Client: The target is a PCI domain-containing protein, with this sequence: MDISEFNEHLIAIRELMIQEKYSDALVTIDMLKELDKKGDNDFSYNLMHQLYQLDSNCRSAFHQQIILKIINDKFDKKQSINFTELSQILRENDKLKIDDEVLKKEVELLILRNLLKCKIEGNQIIFLT

My starting design is an antibody Fv: VH: QVQLQESGPGLVKPSETLSLTCTVSGFSISKSNWHWVRQAPGKGLEWLGVITKNGKTYYNTPFTSRLTISVDTSKNQFSLKLSSVTAADTAVYYCAREHLLSLDHWGQGTLVTVSS VL: EIVLTQSPDFQSVTPKEKVTITCRASQSSSSPLHWYQQKPDQSPKLLIKHSAILASGIPSRFSGSGSGTDFTLTINSLEAEDAATYYCQQKNKDRFTFGQGTKLEIK

The two are predicted to dock like this:
């Protein structure tokens, strides 16, 4: 894979992310990461930096998308949930193993984006009606 | 802009070699990977093989002993040779360009009939 | 080696219906999955790339999604011109694989 092809893959990843198709974008992200690990390609530091920025952003957005769906589907009339309960549902329903600190950060970002009307108190997410 | 056209004999006798050429226009053949795909009448698509921009070839497992794909950069063409053909090799043969792991441009196809 | 299995093999459909076609890979691949449309007596045409990106000129009634081994192609409001055979395709290592195809016909 040459530099031009790598860049076109980055464009495809960005397009999928704009469409909010984060799991589809992660397939291409993970493919490019595997090519870099094998050393078959001479990619510049700048291109790899772009890839890892996309990886971080896409993975965060994917987690937020799933968290928001779970909260809206399973907890629409509850006053609170805890992070342990949310982590277990993510693992069981979506086969996602997310570190607790990352999970808390993702919920904080959803609150900041005004997509969740909540506050965090300790290990609890408290819905604001 | 990118166009592919298959050419070659429409009739081939059993045990002979099927030979097809794909002519590429609007794009340099040295800049992509190029595929052959066939489709027997009423059947699905069957991938035959690829020649990469680095000149490497990869063939579908059933064809490894009979199939040769080659490129002529001076004519902007790539070719298929399938030896020892039988009636089972009767199909429409397509050439195609690879872009980002997909086949984004296809020839119109040419029917090759293997018959006595 | 990866085998792509499509479902259904054949479906008779009514205009304006929502149609869903599935493609299942026999094992997970690190390569994107693509969809092709082949109308009667025509060459295949790239329809959807990277599971979900519409190829140039493809109407927005087409959509795709998938993860791991399970992929779907959806036609949200079928039109008569969508009567065709649909193929999924994936690269594994250096080889391409096509699904067996799904034929859609208009009732």
């Amino acid at each position: 894979m040459d530099i031009s092809e790598f860049n076109e893959h980055l464009i495809a990843i960005r397009e999928l992310m704009i469409q909010e198709k984060y799991s589809d974008a992660l397939v291409t992200i993970d493919m490019l990461k595997e090519l870099d690990k094998k050393g078959d390609n001479d990619f510049s530091y700048n291109l790899m930096h772009q890839l890892y920025q996309l990886d971080s952003n896409c993975r965060s957005a994917f987690h937020q998308q799933i968290i928001l769906k779970i909260i809206n589907d399973k907890f629409d009339k509850k006053q609170s949930i805890n992070f342990t309960e949310l982590s277990q549902i993510l693992r069981e329903n979506d086969k996602l193993k997310i570190d607790d600190e990352v999970l808390k950060k993702e919920v904080e970002l959803l609150i900041l984006r005004n997509l969740l009307k909540c506050k965090i108190e300790g290990n609890q997410i408290i819905f604001l009606t | 802009q990118v166009q592919l056209q298959e050419s070659g004999p429409g009739l081939v006798k059993p045990s002979e070699t099927l030979s097809l050429t794909c002519t590429v226009s609007g794009f340099s053949i040295s800049k992509s990977n190029w595929h052959w795909v066939r489709q027997a009448p009423g059947k699905g698509l069957e991938w035959l093989g690829v020649i990469t921009k680095n000149g490497k070839t990869y063939y579908n497992t059933p064809f490894t002993s009979r199939l040769t794909i080659s490129v002529d950069t001076s004519k902007n063409q790539f070719s298929l040779k399938l030896s020892s053909v039988t009636a089972a090799d009767t199909a429409v043969y397509y050439c195609a360009r690879e872009h980002l792991l997909s086949l984004d441009h296809w020839g119109q196809g040419t029917l090759v009939t293997v018959s006595s | 080696e990866i085998v792509l299995t499509q479902s259904p093999d054949f479906q008779s459909v009514t205009p304006k219906e929502k149609v869903t076609i599935t493609c299942r890979a026999s094992q997970s691949s690190s390569s994107p999955l693509h969809w092709y449309q082949q109308k009667p007596d025509q060459s295949p045409k790239l329809l959807i790339k990277h599971s979900a990106i519409l190829a140039s000129g493809i109407p927005s009634r087409f959509s795709g999604s998938g993860s791991g081994t399970d992929f779907t192609l959806t036609i949200n409001s079928l039109e008569a011109e969508d009567a065709a055979t649909y193929y999924c395709q994936q690269k594994n290592k250096d080889r391409f694989t096509f699904g067996q195809g799904t034929k859609l016909e208009i009732k």

How does it sit on the target?

Consultant: All structures and outcomes here come from computational prediction, not measurement, and real binding may differ. Numbering runs sequentially along each chain.

VH Lys53, in CDR-H2, forms salt bridges with target Asp2 and Glu5. In CDR-H3, VH His99 hydrogen-bonds to target Glu8, VH Leu100 lies against target Glu8 and His9, and VH Leu101 against target His9 and Met31. In CDR-L2, VL His50 touches target Ala12, VL Ser51 hydrogen-bonds to target Asp24, VL Ala52 meets target Lys21, and VL Ile53 covers target Ala12, Glu15 and Leu16.

Client: What does the first step, VH p.Leu101Thr, do?

Consultant: The variant is predicted to bind more tightly and becomes the template. Threonine gives up leucine's contact with target His9 but keeps target Met31, which VL Pro32 now also touches. A shorter, more polar side chain may let the neighbouring loop settle closer.

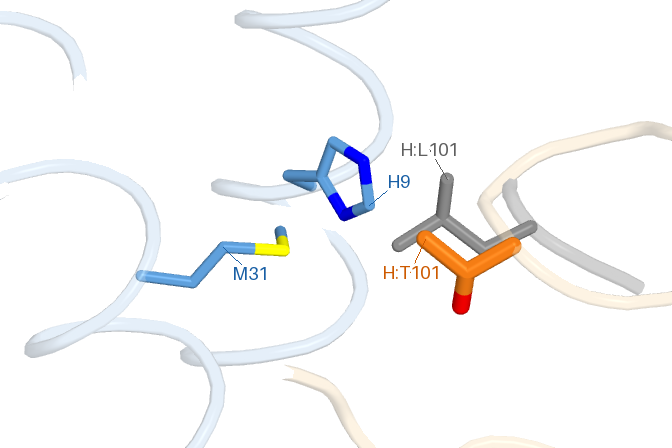
VH p.Leu101Thr, with the old side chain in gray, the new in orange, and target His9 and Met31 in blue. In every panel, a dashed line is a polar contact in that particular model; the text counts only contacts that most of the models share.

Client: And VH p.Thr101Ile at the same position?

Consultant: It scores below the template, so threonine stays. Isoleucine still reaches target Met31, but VL Pro32 no longer does. Since both side chains are beta-branched, threonine's advantage probably lies in its smaller size or its hydroxyl.

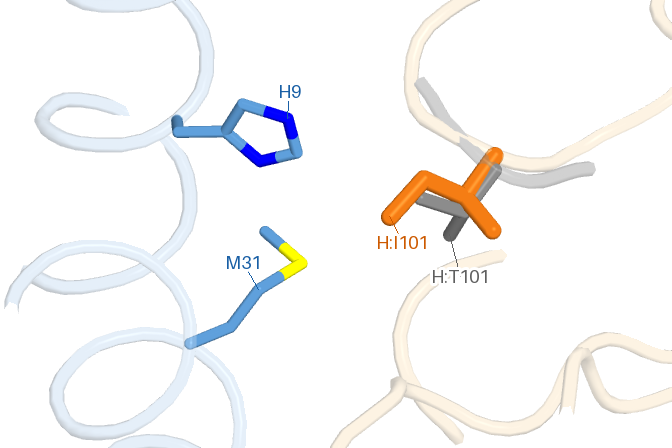
VH p.Thr101Ile beside target His9 and Met31.

Client: What about VL p.Ser29Leu, in CDR-L1?

Consultant: This scores above the template and is carried forward alongside VH Thr101. Serine has no stable target contact, whereas leucine grazes target Val27, and VL Pro32 gains a contact with target Thr28. The benefit may come partly from how the loop sits, as leucine's own contact is so light.

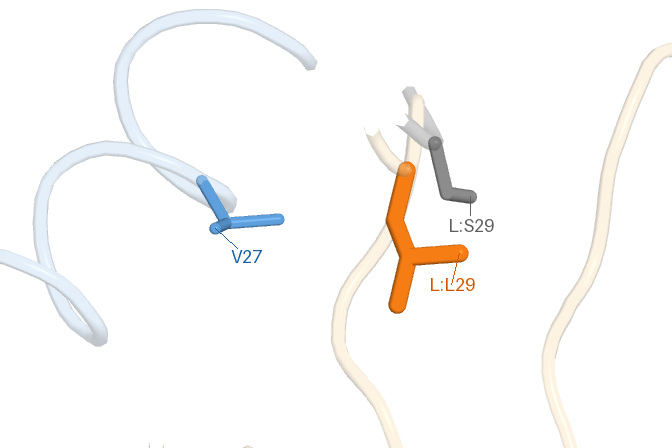
VL p.Ser29Leu near target Val27.

Client: How does VH p.Leu100Arg fare in CDR-H3?

Consultant: Predicted binding is far weaker, so leucine stays. In the template it rests against target Glu5, Glu8 and His9; with arginine, the complex cannot be placed reliably. A positive charge might seem suited to those glutamates, but leucine's compact, nonpolar shape apparently matters more.

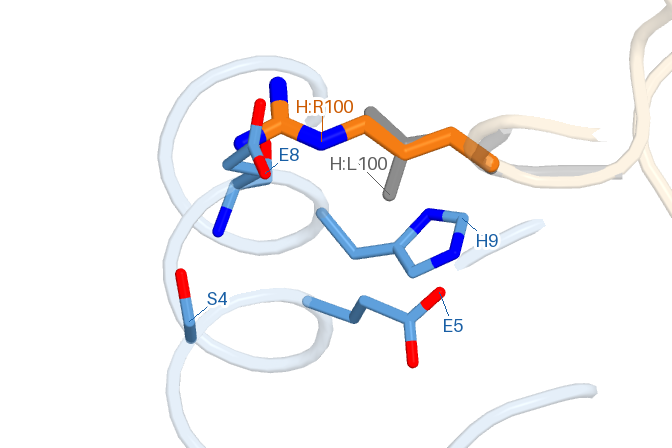
VH p.Leu100Arg laid onto the template's pose, with target Glu5, Glu8 and His9.

Client: And next door, VH p.His99Tyr?

Consultant: It scores about level with the template, which keeps histidine. The hydrogen bond to target Glu8 gives way to glancing contacts with target Glu5 and Glu8, suggesting that this bond is not essential.

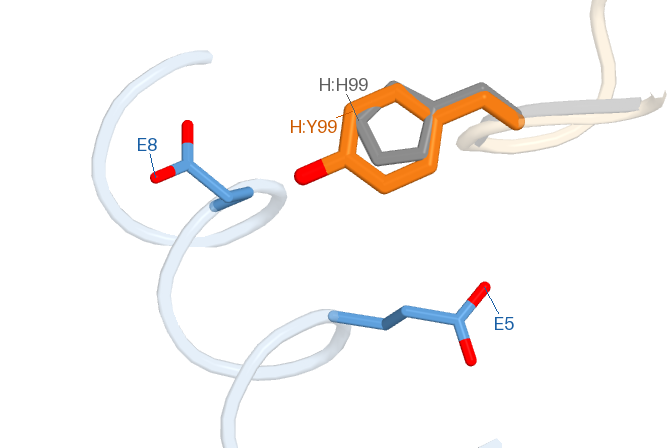
VH p.His99Tyr with target Glu5 and Glu8.

Client: What happens with VL p.Ser51Leu, in CDR-L2?

Consultant: It scores far below the template and is dropped. Leucine touches target Asp24 and Val27 but cannot make serine's hydrogen bond to that aspartate. Covering a carboxylate without offering it a polar partner is probably costly.

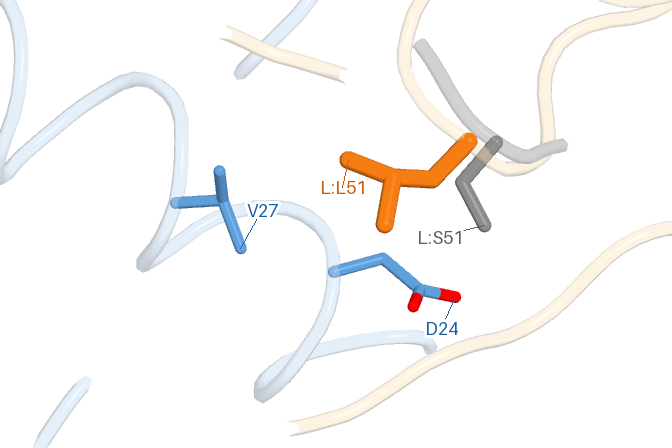
VL p.Ser51Leu beside target Asp24 and Val27.

Client: And VL p.Ser51Asn?

Consultant: This variant is predicted to bind more weakly, so serine remains. Asparagine preserves the hydrogen bond to target Asp24, but VL Pro32 shifts from target Thr28 to Val27, and the backbone of framework residue VL Gly64 loses its hydrogen bond to target Lys21. The longer side chain seems to nudge the light chain out of position.

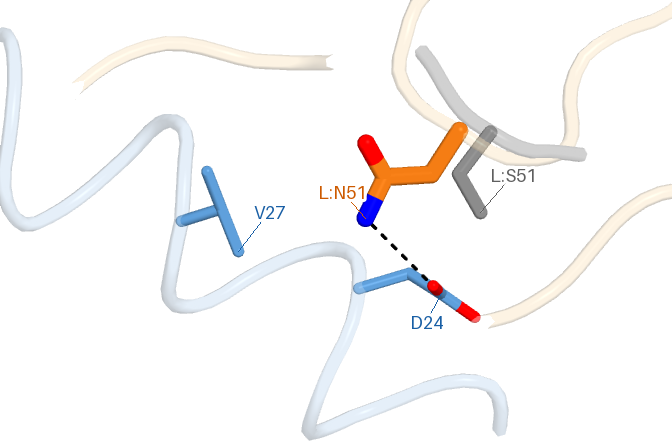
VL p.Ser51Asn with target Asp24 and Val27.

Client: What does VL p.Pro32Trp do in CDR-L1?

Consultant: Much weaker binding is predicted, and proline is kept. Proline sits against target Thr28 and Met31, while the tryptophan variant has no dependable binding arrangement. The large indole may not fit against this helix, and the loop also loses proline's rigidity.

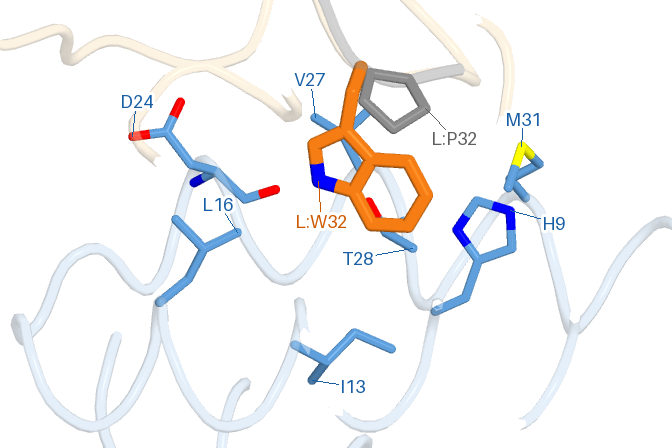
VL p.Pro32Trp overlaid on the template's pose, with target residues including Val27, Thr28 and Met31.

Client: How about VL p.Ala52Tyr, in CDR-L2?

Consultant: That substitution scores far below the template and is set aside. Alanine lies against target Lys21, but with tyrosine the docking becomes uncertain. A space suited to a methyl group plausibly cannot take an aromatic ring.

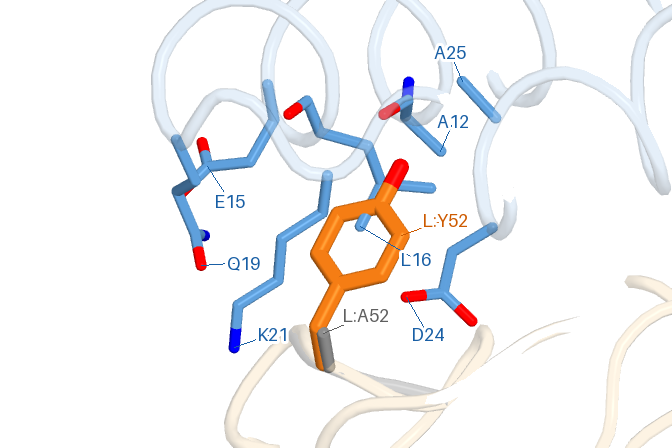
VL p.Ala52Tyr laid onto the template's pose, with target residues including Leu16, Gln19, Lys21 and Asp24.

Client: Back in CDR-H3, what comes of VH p.Leu100His?

Consultant: It is predicted to bind far more weakly, leaving the template unchanged. No trustworthy arrangement replaces leucine's contacts with target Glu5, Glu8 and His9. Together with arginine, this suggests that the position prefers an aliphatic side chain despite its polar surroundings.

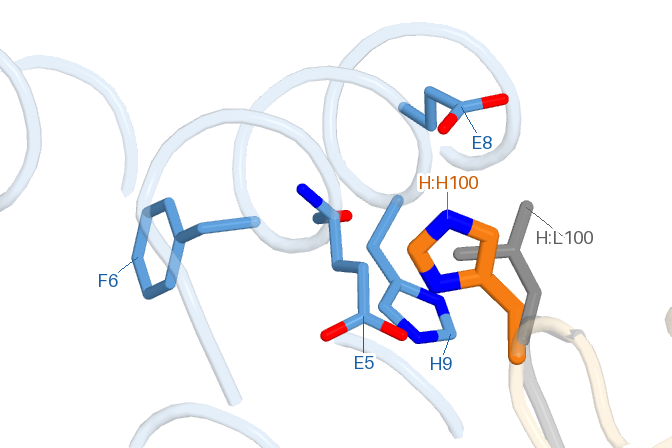
VH p.Leu100His overlaid on the template's pose, with target Glu5, Phe6, Glu8 and His9.

Client: And VL p.Ile53Thr, in CDR-L2?

Consultant: This step scores far below the template, so isoleucine stays. It spans target Ala12, Glu15 and Leu16, whereas the threonine variant cannot be positioned with confidence. Threonine keeps the branching but likely offers too little nonpolar surface for this patch of helix.

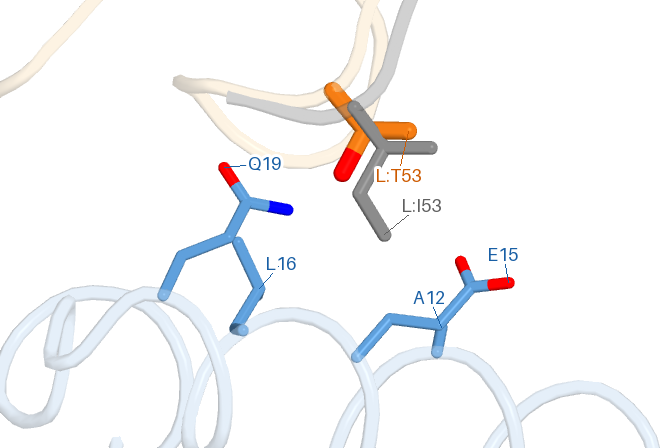
VL p.Ile53Thr with target Ala12, Glu15, Leu16 and Gln19.

Client: What is the outcome of VL p.Ser51Glu?

Consultant: Binding is expected to be much weaker, and serine is retained. Glutamate still touches target Asp24, but the hydrogen bond is gone and two negative charges now sit close together. Repulsion is the likely penalty.

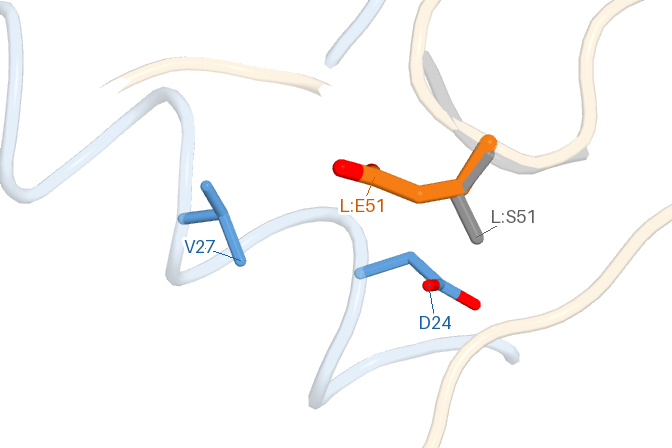
VL p.Ser51Glu beside target Asp24 and Val27.

Client: How does VL p.Pro32Asn compare?

Consultant: It scores far below the template and is not kept. Proline's fit against target Thr28 and Met31 gives way to an unresolved binding mode. Since modestly sized asparagine fares badly as well as tryptophan, bulk alone seems an insufficient explanation; proline's ring or its backbone constraint probably matters.

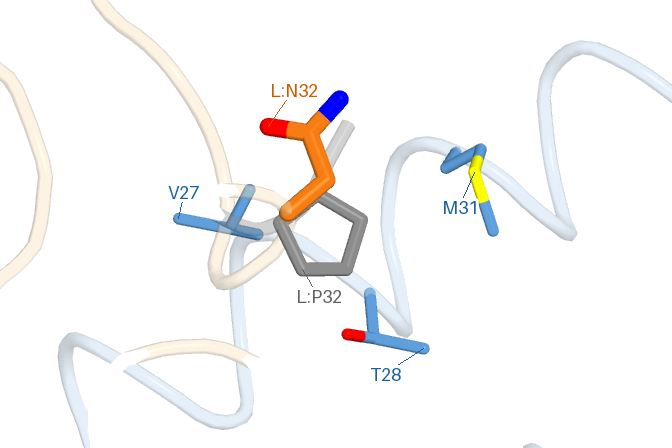
VL p.Pro32Asn laid onto the template's pose, with target Val27, Thr28 and Met31.

Client: What about VL p.Ala52Val?

Consultant: The prediction is for far weaker binding, so alanine remains against target Lys21. Valine adds just two carbons, yet no reliable complex emerges. There may be very little spare room, or the loop may not tolerate branching here.

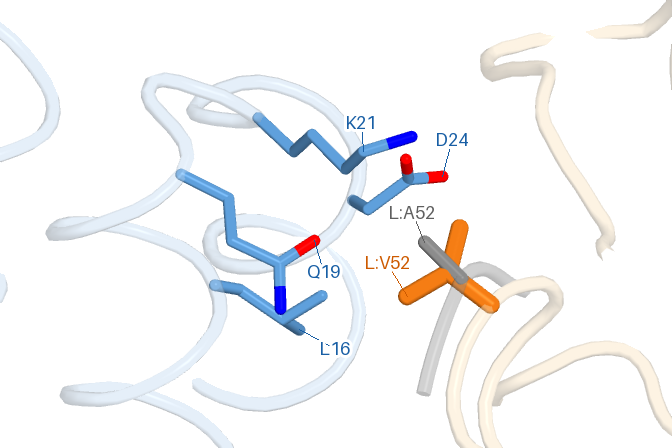
VL p.Ala52Val with target Leu16, Gln19, Lys21 and Asp24.

Client: And VL p.Ala52Trp?

Consultant: It too scores far below the template and is discarded. With tryptophan replacing the methyl group beside target Lys21, the binder's placement is unclear. Tyrosine, valine and tryptophan together point to a size limit.

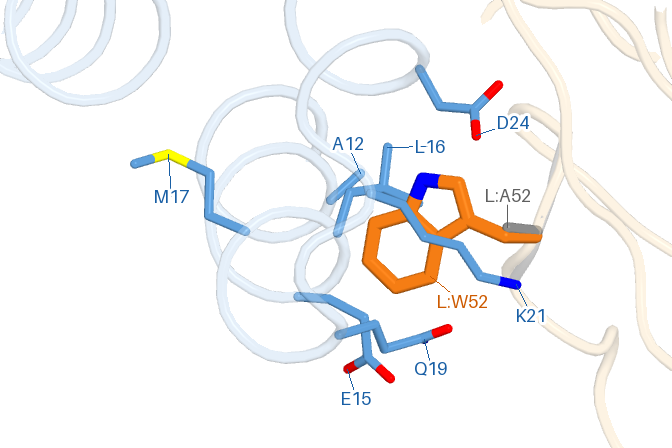
VL p.Ala52Trp overlaid on the template's pose, with target residues including Leu16, Gln19, Lys21 and Asp24.

Client: What does VL p.Ile53Lys give?

Consultant: It is predicted to bind much more weakly, and the template stands. Lysine could in principle pair with target Glu15, but no convincing arrangement appears. As with threonine, losing isoleucine's nonpolar cover over target Ala12 and Leu16 is a plausible cause.

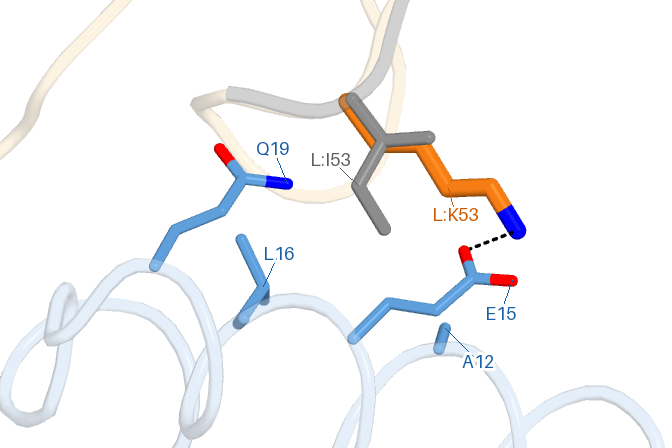
VL p.Ile53Lys with target Ala12, Glu15, Leu16 and Gln19.

Client: And VL p.Ser31Ile, in CDR-L1?

Consultant: That scores far below the template, so serine stays. It only brushes target Val27 and Met31, yet the isoleucine variant cannot be docked reliably. Such light contacts do not explain so large a loss.

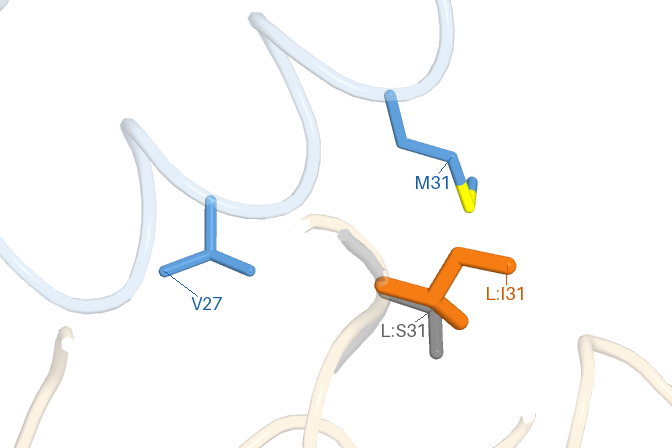
VL p.Ser31Ile near target Val27 and Met31.

Client: Which design comes out best overall?

Consultant: The one carrying VH p.Leu101Thr + VL p.Ser29Leu. It is predicted to bind far more tightly than the starting design, with moderate confidence in the modelled interface. Its sequence is: VH: QVQLQESGPGLVKPSETLSLTCTVSGFSISKSNWHWVRQAPGKGLEWLGVITKNGKTYYNTPFTSRLTISVDTSKNQFSLKLSSVTAADTAVYYCAREHLTSLDHWGQGTLVTVSS VL: EIVLTQSPDFQSVTPKEKVTITCRASQSLSSPLHWYQQKPDQSPKLLIKHSAILASGIPSRFSGSGSGTDFTLTINSLEAEDAATYYCQQKNKDRFTFGQGTKLEIK

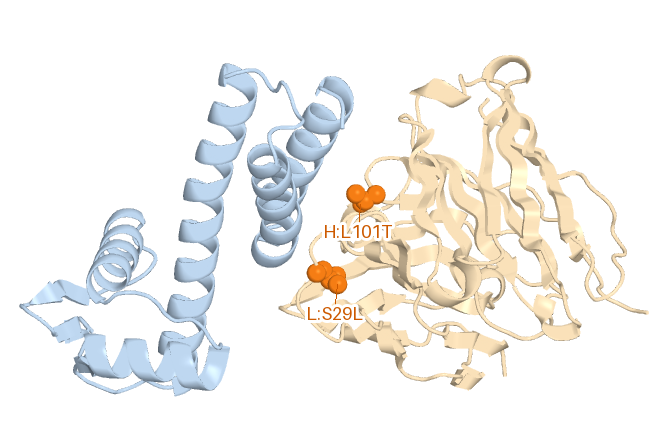
The whole final complex, with the target pale blue, the binder pale orange, and the side chains of VH Thr101 and VL Leu29 as orange spheres.

Client: So what does this target want from a binder?

Consultant: The predictions favor compact nonpolar side chains against its helices: VH Leu100 on target Glu5, Glu8 and His9, VL Ile53 on target Ala12, Glu15 and Leu16, and VL Pro32 on target Thr28 and Met31. They also favor small residues where the fit seems close: VL Ala52 by target Lys21, VL Ser51 hydrogen-bonding to target Asp24, and serine over isoleucine at VL position 31. Threonine is preferred to leucine or isoleucine at VH position 101, and leucine to serine at VL position 29, while VH position 99 accepts histidine or tyrosine.

The modelled interface also includes a salt bridge from VH Lys53 to target Glu5 and hydrogen bonds from VL His50 to target His9 and from the VL Gly64 and Gly66 backbones to target Lys21 and Asp24, though no substitution probes those positions.

The predictions argue against enlarging VL Ala52, replacing VL Pro32, putting a greasy or acidic side chain at VL position 51, or trading VH Leu100 or VL Ile53 for polar or charged residues, even where a target glutamate seems to invite a positive charge.